# Reshaping a minibinder against a cupin domain

A tryptophan flanked by two histidines sits in a loop of our target, a cupin type-2 domain-containing protein. An 84-residue minibinder meets this stretch with its first and third helices.

Target sequence: MSNAKDYPYATHLDVKFPGLSIVDVPALVRACTDRWYNQTLCRVNDSVVRLGVMEGEYHWHKHENDDEFFFVLEGHFIIDLEDRSIDLRPREGFVVPKGVVHCTRAPERAVILMVETAAVVPTGDA

Starting binder: SNRRPSKYEQVKLVMAFPGELMARDPDISPEELVRLSLRFARRNGFEFSADSFAFIVFDFLAQNGRYDATLEEIRELVEEAMAQ

The two are predicted to dock like this:
């Protein structure tokens, strides 16, 4: 039995919108009651666009083989790097390159888009 | 060298410690895992927010095929343990 069916991130990895469909972010945001919820919207070539509705603080991690782009739709999203913090406001974005250690947090509820390869494990590789 | 581990290294150490516990007791409860892992972190001077620590434990369990507690349930266990 594959644990992907029962794995919490398996339900977050399902692509919700096929090509030629409007990606209805507002509807997903209205439906979300979790403090930290990461889901996959659509696939573009070998990458996916994900939606995060987030409040809280993740842990320090890195993705050895994958860059990760963050783009803020609502609220305030912070990316801590080892030497500085990146404070993102709506319509601002930031790429964390592969291999770069970081920690993400949202002091208040935030809505973000993420773009990464389809194979990225949200918990980090290392 | 006795240098202090980085925040990233601290996460790695806290995730590795429960592996030893689970090897001896594969059915260790999330509550006991949280309690022992927090004690380990405190003994080493590693400080985490409740949110961050809950993610550390949740991700460790998920990486080891354990889904018997949700992130919210683990966060509650962490908050209770931290209040001790």
């Amino acid at each position: 039995m594959s644990n992907a069916k029962d794995y919490p991130y398996a339900t977050h990895l399902d692509v919700k919108f096929p090509g030629l469909s409007i990606v209805d972010v507002p509807a997903l945001v209205r439906a979300c009651t979790d403090r930290w919820y990461n889901q996959t919207l659509c696939r573009v070539n070998d990458s996916v666009v994900r939606l995060g509705v987030m409040e809280g603080e993740y842990h320090w991690h890195k993705h050895e083989n994958d860059d990760e782009f963050f783009f803020v739709l609502e609220g305030h999203f912070i990316i801590d790097l080892e030497d500085r913090s990146i404070d993102l406001r709506p319509r601002e974005g930031f790429v964390v390159p592969k291999g770069v250690v970081h920690c993400t947090r949202a002091p208040e509820r935030a809505v973000i888009l993420m773009v990464e390869t389809a194979a990225v494990v949200p918990t980090g590789d290392a | 060298s006795n240098r202090r581990p980085s925040k990233y290294e601290q996460v790695k150490l806290v995730m590795a410690f429960p592996g030893e516990l689970m090897a001896r007791d594969p059915d260790i409860s999330p509550e006991e895992l949280v309690r022992l892992s927090l004690r380990f972190a405190r003994r080493n001077g590693f400080e985490f927010s409740a949110d961050s620590f809950a993610f550390i434990v949740f991700d460790f369990l998920a990486q080891n095929g354990r889904y018997d507690a949700t992130l919210e349930e683990i966060r509650e266990l962490v908050e209770e343990a931290m209040a001790q």

Every structure and binding effect here is a computed estimate, plausible but unmeasured. Replacements are always in the binder, and each variant is compared with its parent, the best design so far.

## S6→W

Binder S6, in the loop before helix 1, grazes target E82. How would affinity compare with tryptophan here?

Prediction: Far lower than the parent's. No reliable bound arrangement emerges, perhaps because the large ring lacks room.

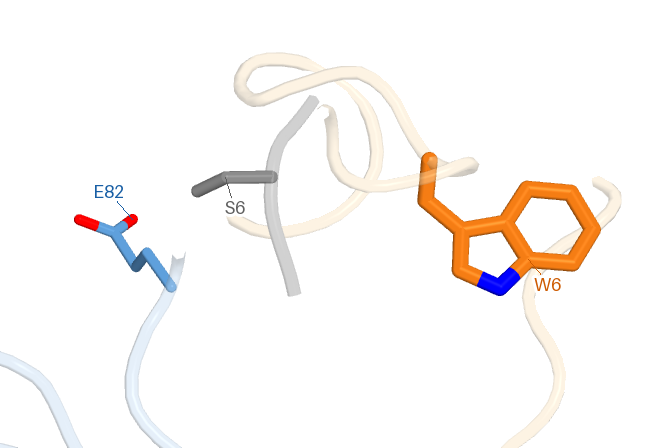
S6→W laid onto the parent's pose near target E82, with the old side chain gray, the new one orange and target residues blue. Here and below, any dashes link polar atoms that lie close in one sampled model; the description keeps to bonds found in a majority of the models.

## Y8→Q, F55→Y and Y67→G

Binder Y8 rests against target W60, H61, K62, V101 and A126. Binder F55 meets target W36, E57 and Y58, while binder Y67 touches target P8. Is replacing all three a good idea?

Prediction: A bad idea, with binding expected to drop sharply. The complex becomes uncertain. Losing two aromatic rings may be costly, but no single replacement can be blamed.

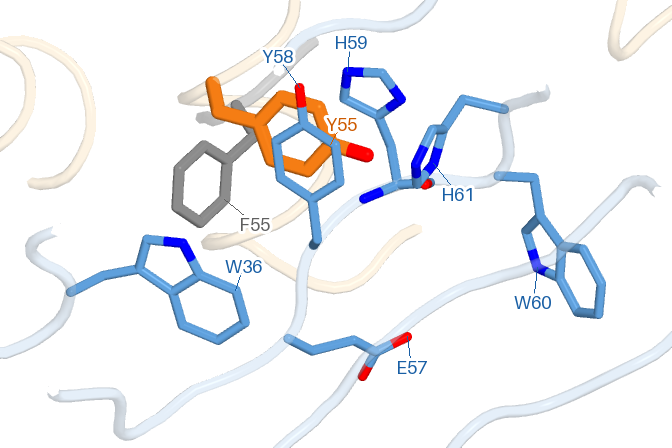
F55→Y laid onto the parent's pose, with target W36, E57 and Y58.

## K7→W

Binder K7, in helix 1, lies against target W60. Does a tryptophan improve the fit?

Prediction: No, modelled binding is much worse. The variant finds no convincing placement. A flexible lysine may lie along the target's ring where a rigid one cannot.

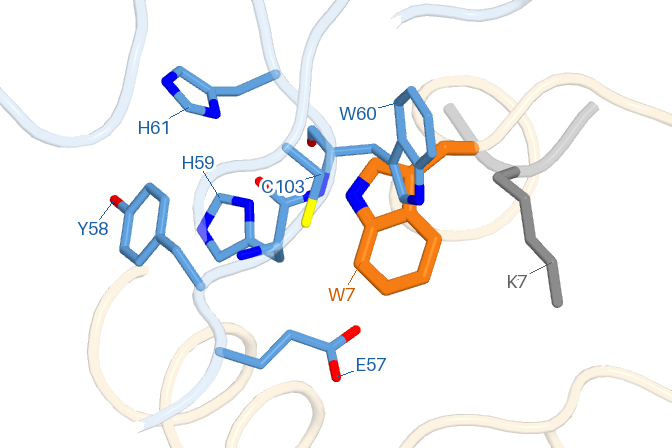
K7→W overlaid on the parent's pose, beside target H59, W60 and H61.

## D59→T

Binder D59, in helix 3, hydrogen-bonds to target Y58 and H59 and touches T123. Would skipping threonine here mean missing a better binder?

Prediction: No, expected binding declines steeply. Threonine keeps the contacts with target H59 and T123 but loses the bond to Y58, and binder V11 loses touch with target W60. Aspartate's branched carboxylate probably serves both hydrogen-bond partners better than a lone hydroxyl.

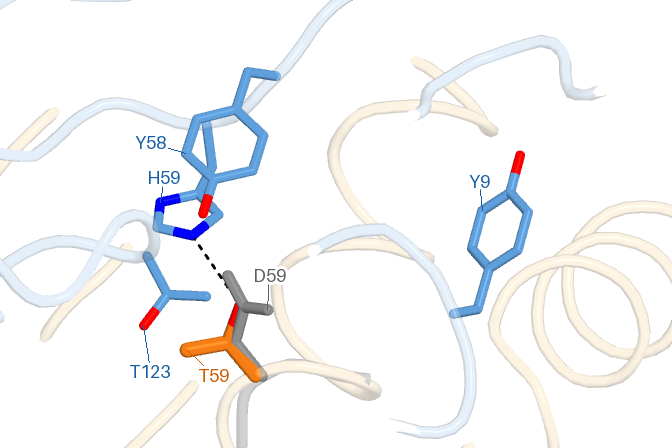
D59→T with target Y58, H59 and T123.

## V11→M, S52→K and Y67→V

Binder V11 touches target H59 and W60, and binder Y67 touches target P8. Binder S52 pairs backbone to backbone with target E57 and hydrogen-bonds to the backbone of Y58. How would this variant's affinity compare?

Prediction: Much lower, with no dependable model of the complex. Lysine may crowd the close backbone pairing, though the other replacements could matter as much.

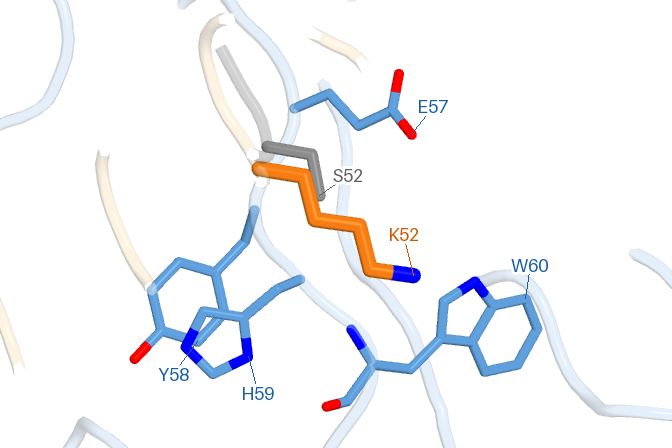
S52→K laid onto the parent's pose, with target E57 through W60.

## S6→H

Binder S6 makes only glancing contact with target E82. Is histidine a good idea or a bad one?

Prediction: A bad one, as computed binding falls sharply. The binder's placement is unresolved. Histidine could in principle bond to glutamate, but even this ring may be too bulky.

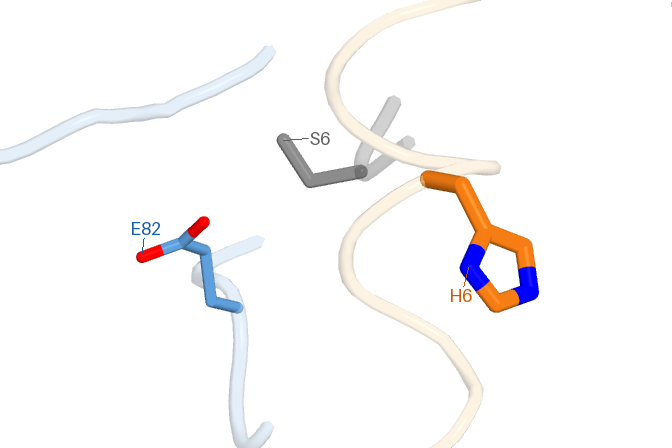
S6→H overlaid on the parent's pose, near target E82.

## I56→V

Binder I56, in helix 3, leans on target H59. Does valine improve complementarity?

Prediction: No, modelled binding worsens. Valine still reaches target H59 but, being a carbon smaller, probably fills the space less snugly.

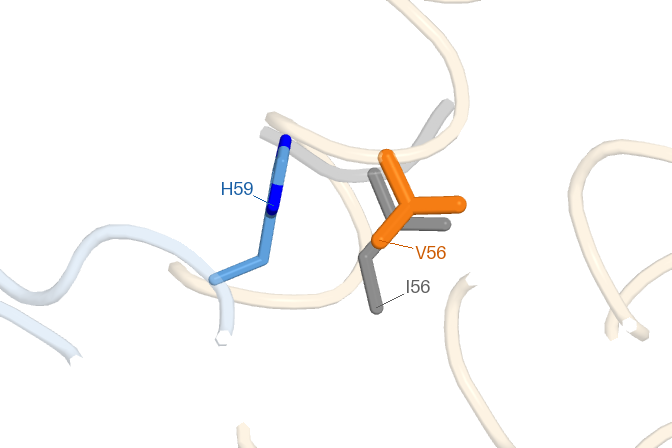
I56→V beside target H59.

## D51→F

Binder D51, in helix 3, forms a salt bridge with target R35 and touches E57. Would passing over phenylalanine cost us a better binder?

Prediction: No, it is expected to bind far less well. No trustworthy complex emerges. Phenylalanine cannot form the salt bridge, and its oily ring likely suits these charged neighbors poorly.

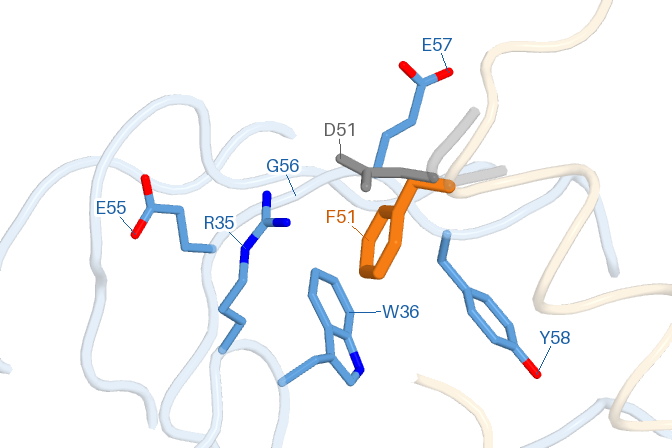
D51→F laid onto the parent's pose, with target R35, W36 and E57.

## D51→Q

Imagine instead that glutamine replaces binder D51, the charged partner of target R35. How would affinity compare?

Prediction: Lower than the parent's. Glutamine hydrogen-bonds to the target backbone at E55 and E57 and touches G56, but the salt bridge is gone. Binder S49 settles against target E57, while binder S52 loses its backbone pairing there and binder M15 leaves target H59. The new bonds apparently cannot repay those losses.

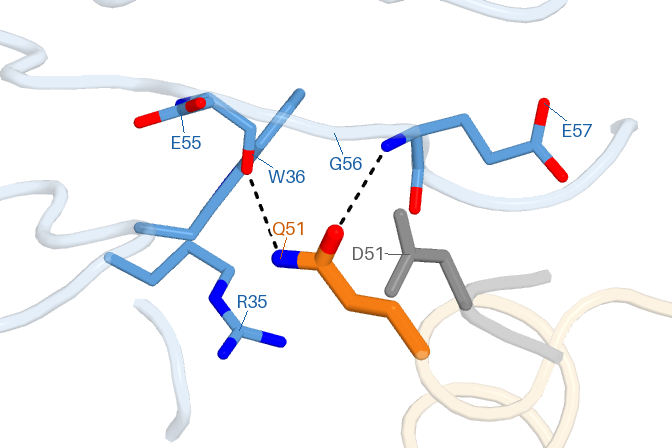
D51→Q with target R35, E55, G56 and E57.

## S6→Y

Binder S6 just brushes target E82. Is tyrosine a good idea here?

Prediction: A bad idea, with a large drop in expected binding. The bound arrangement is again uncertain. As with tryptophan and histidine, space may be short, or serine may help start helix 1 by capping it.

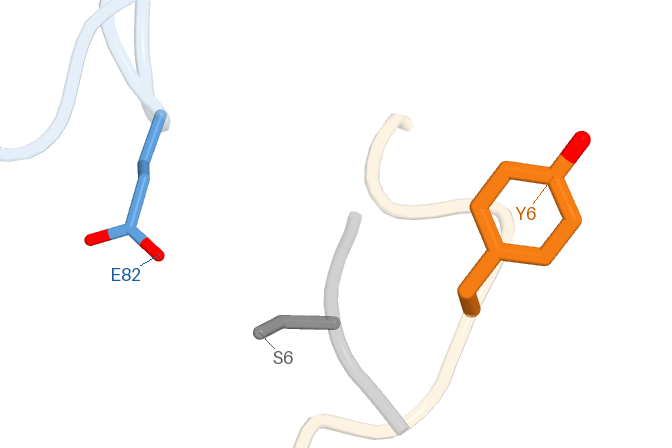
S6→Y overlaid on the parent's pose, near target E82.

## F55→H

Binder F55, in helix 3, sits against target W36, E57 and Y58. Does histidine make a better match?

Prediction: Yes, modelled binding improves, and this variant becomes the parent. Histidine keeps target W36 and Y58 but gives up E57, and binder M15 leaves target H59. The contacts alone don't explain the gain, though a smaller, polar ring may suit this partly polar patch.

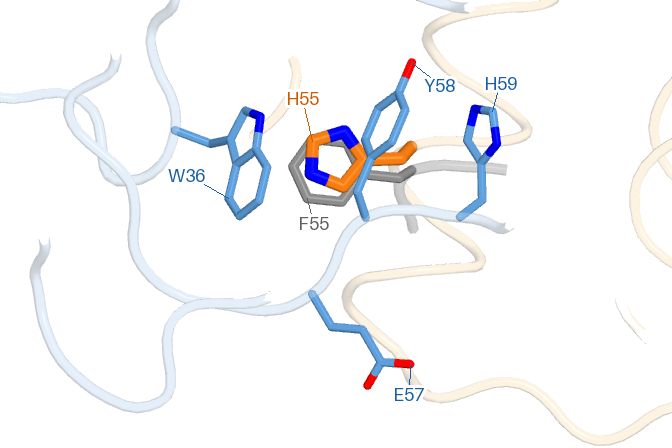
F55→H with target W36, E57, Y58 and H59.

## Y8→N

In the new parent, binder Y8 reaches from helix 1 to target W60, H61, K62 and V101. Would leaving out asparagine mean missing a better binder?

Prediction: No, computed binding declines. Only the contact with target V101 survives, suggesting that asparagine is too short to span the patch.

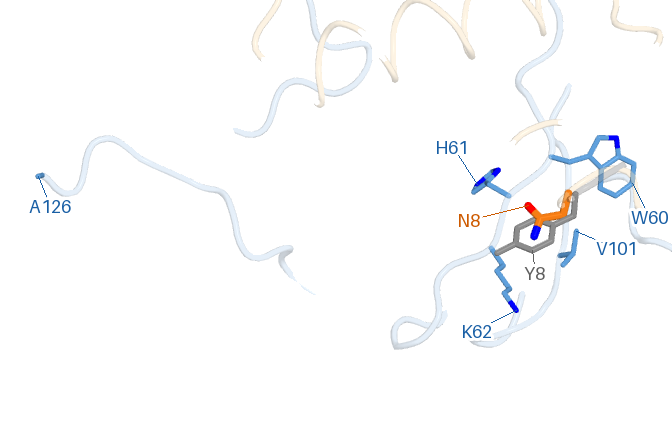
Y8→N with target W60, H61, K62 and V101.

## Y8→F, S52→R and D59→N

Binder Y8 covers the patch around target W60. Binder S52 hydrogen-bonds to target E57 and Y58, and binder D59 to target Y58 and H59. How would affinity compare with all three replaced?

Prediction: Far lower, and no credible bound structure appears. Arginine may crowd the interface, or the lost hydroxyls and negative charge may matter. This variant cannot separate those effects.

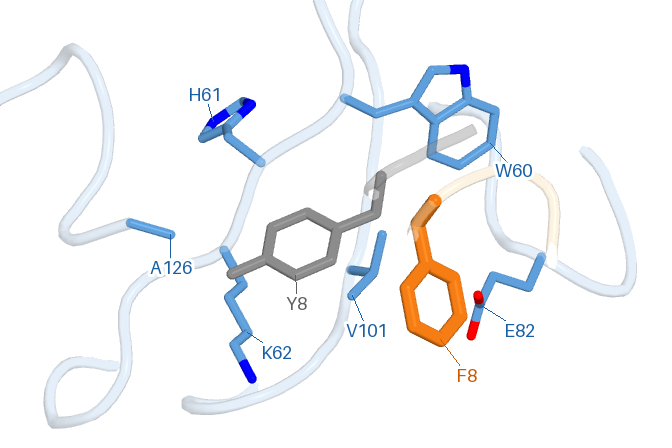
Y8→F laid onto the parent's pose, with target W60, H61, K62 and V101.

## S49→T, A62→I and E79→L

Binder S49, in a loop, hydrogen-bonds to target E57. Binder A62 (helix 3) and E79 (helix 4) make no consistent contact with the target. Is this trio a good idea?

Prediction: A good idea, with affinity expected to rise, so all three carry forward. Binder I62 now rests on target Y9, binder T49 only skims target E57, and binder L79 still has no regular partner.

Elsewhere, binder F58 meets target Y7, binder Y67 pairs backbones with that same tyrosine, and binder Q63 hydrogen-bonds to target T123. Isoleucine may help secure the target's N-terminal segment, but its contribution is not isolated.

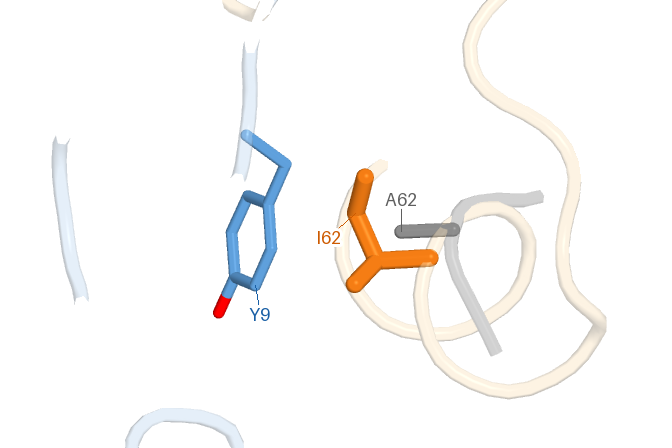
A62→I beside target Y9.

## P18→L

Binder P18 lies in helix 1, without lasting contact with the target. Does leucine improve the fit?

Prediction: Yes, computed binding improves, and this becomes the parent. Leucine makes no lasting contact either, but binder Y8 regains target A126 while binder L71 loses target W36. The benefit is probably indirect: proline interrupts helical hydrogen bonding, so leucine may steady the helix carrying Y8.

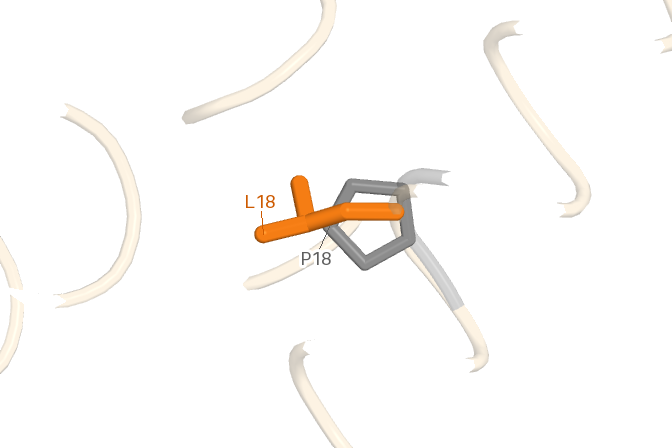
P18→L, with no target residue close enough to draw.

## Y8→E

Binder Y8 now touches target W60, H61, K62, V101 and A126, and hydrogen-bonds to the backbone of A126. Would dropping glutamate from the panel mean missing a better binder?

Prediction: No, expected binding weakens. Glutamate keeps only target K62 and V101, although binder L71 regains target W36. A negative charge near lysine seems a poor substitute for the ring's broad surface.

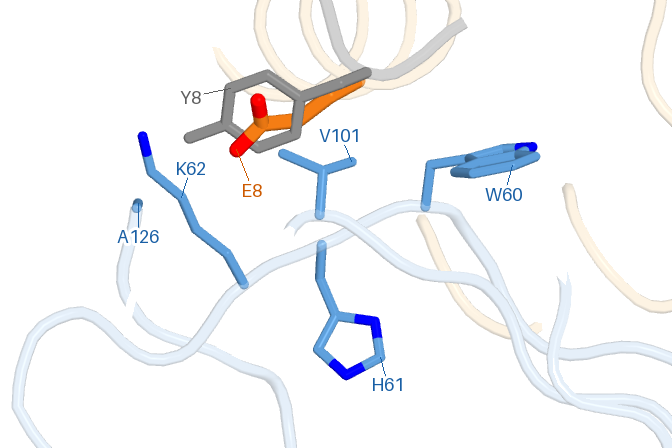
Y8→E with target W60, H61, K62, V101 and A126.

## What this target wants

The best design carries P18→L, S49→T, F55→H, A62→I and E79→L. It is predicted to bind far better than the start, with a confidently modelled interface.

Final binder: SNRRPSKYEQVKLVMAFLGELMARDPDISPEELVRLSLRFARRNGFEFTADSFAHIVFDFLIQNGRYDATLEEIRELVLEAMAQ

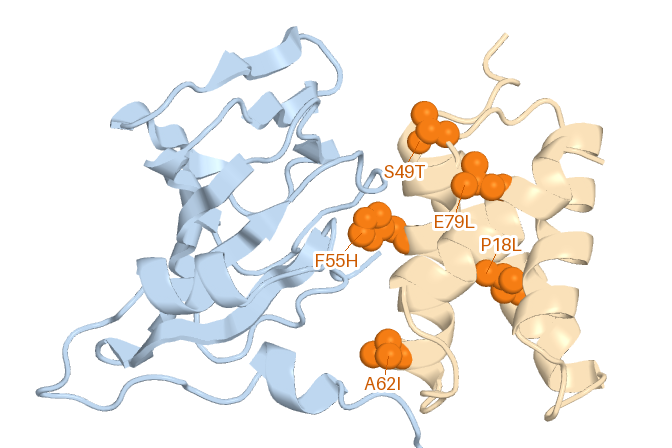
The final complex, with the target pale blue, the binder pale orange and side chains that differ from the start as orange spheres.

The predictions favor a precise polar fit along binder helix 3: aspartate at 51 for target R35, aspartate at 59 for target Y58 and H59, and histidine over phenylalanine at 55 against target W36 and Y58. Isoleucine at 56 is preferred to valine against target H59. Binder S52 supplies backbone pairing with target E57, though it is only ever replaced alongside other residues.

On helix 1, they favor tyrosine at 8 across the patch around target W60, lysine over tryptophan at 7, and leucine over proline at 18. Binder T49, I62 and L79 are favored as a set, which brings added contact with target Y7 and Y9.

They argue against rings at binder position 6, trading Y8 for a smaller polar residue, and removing the carboxylate at 51 or 59.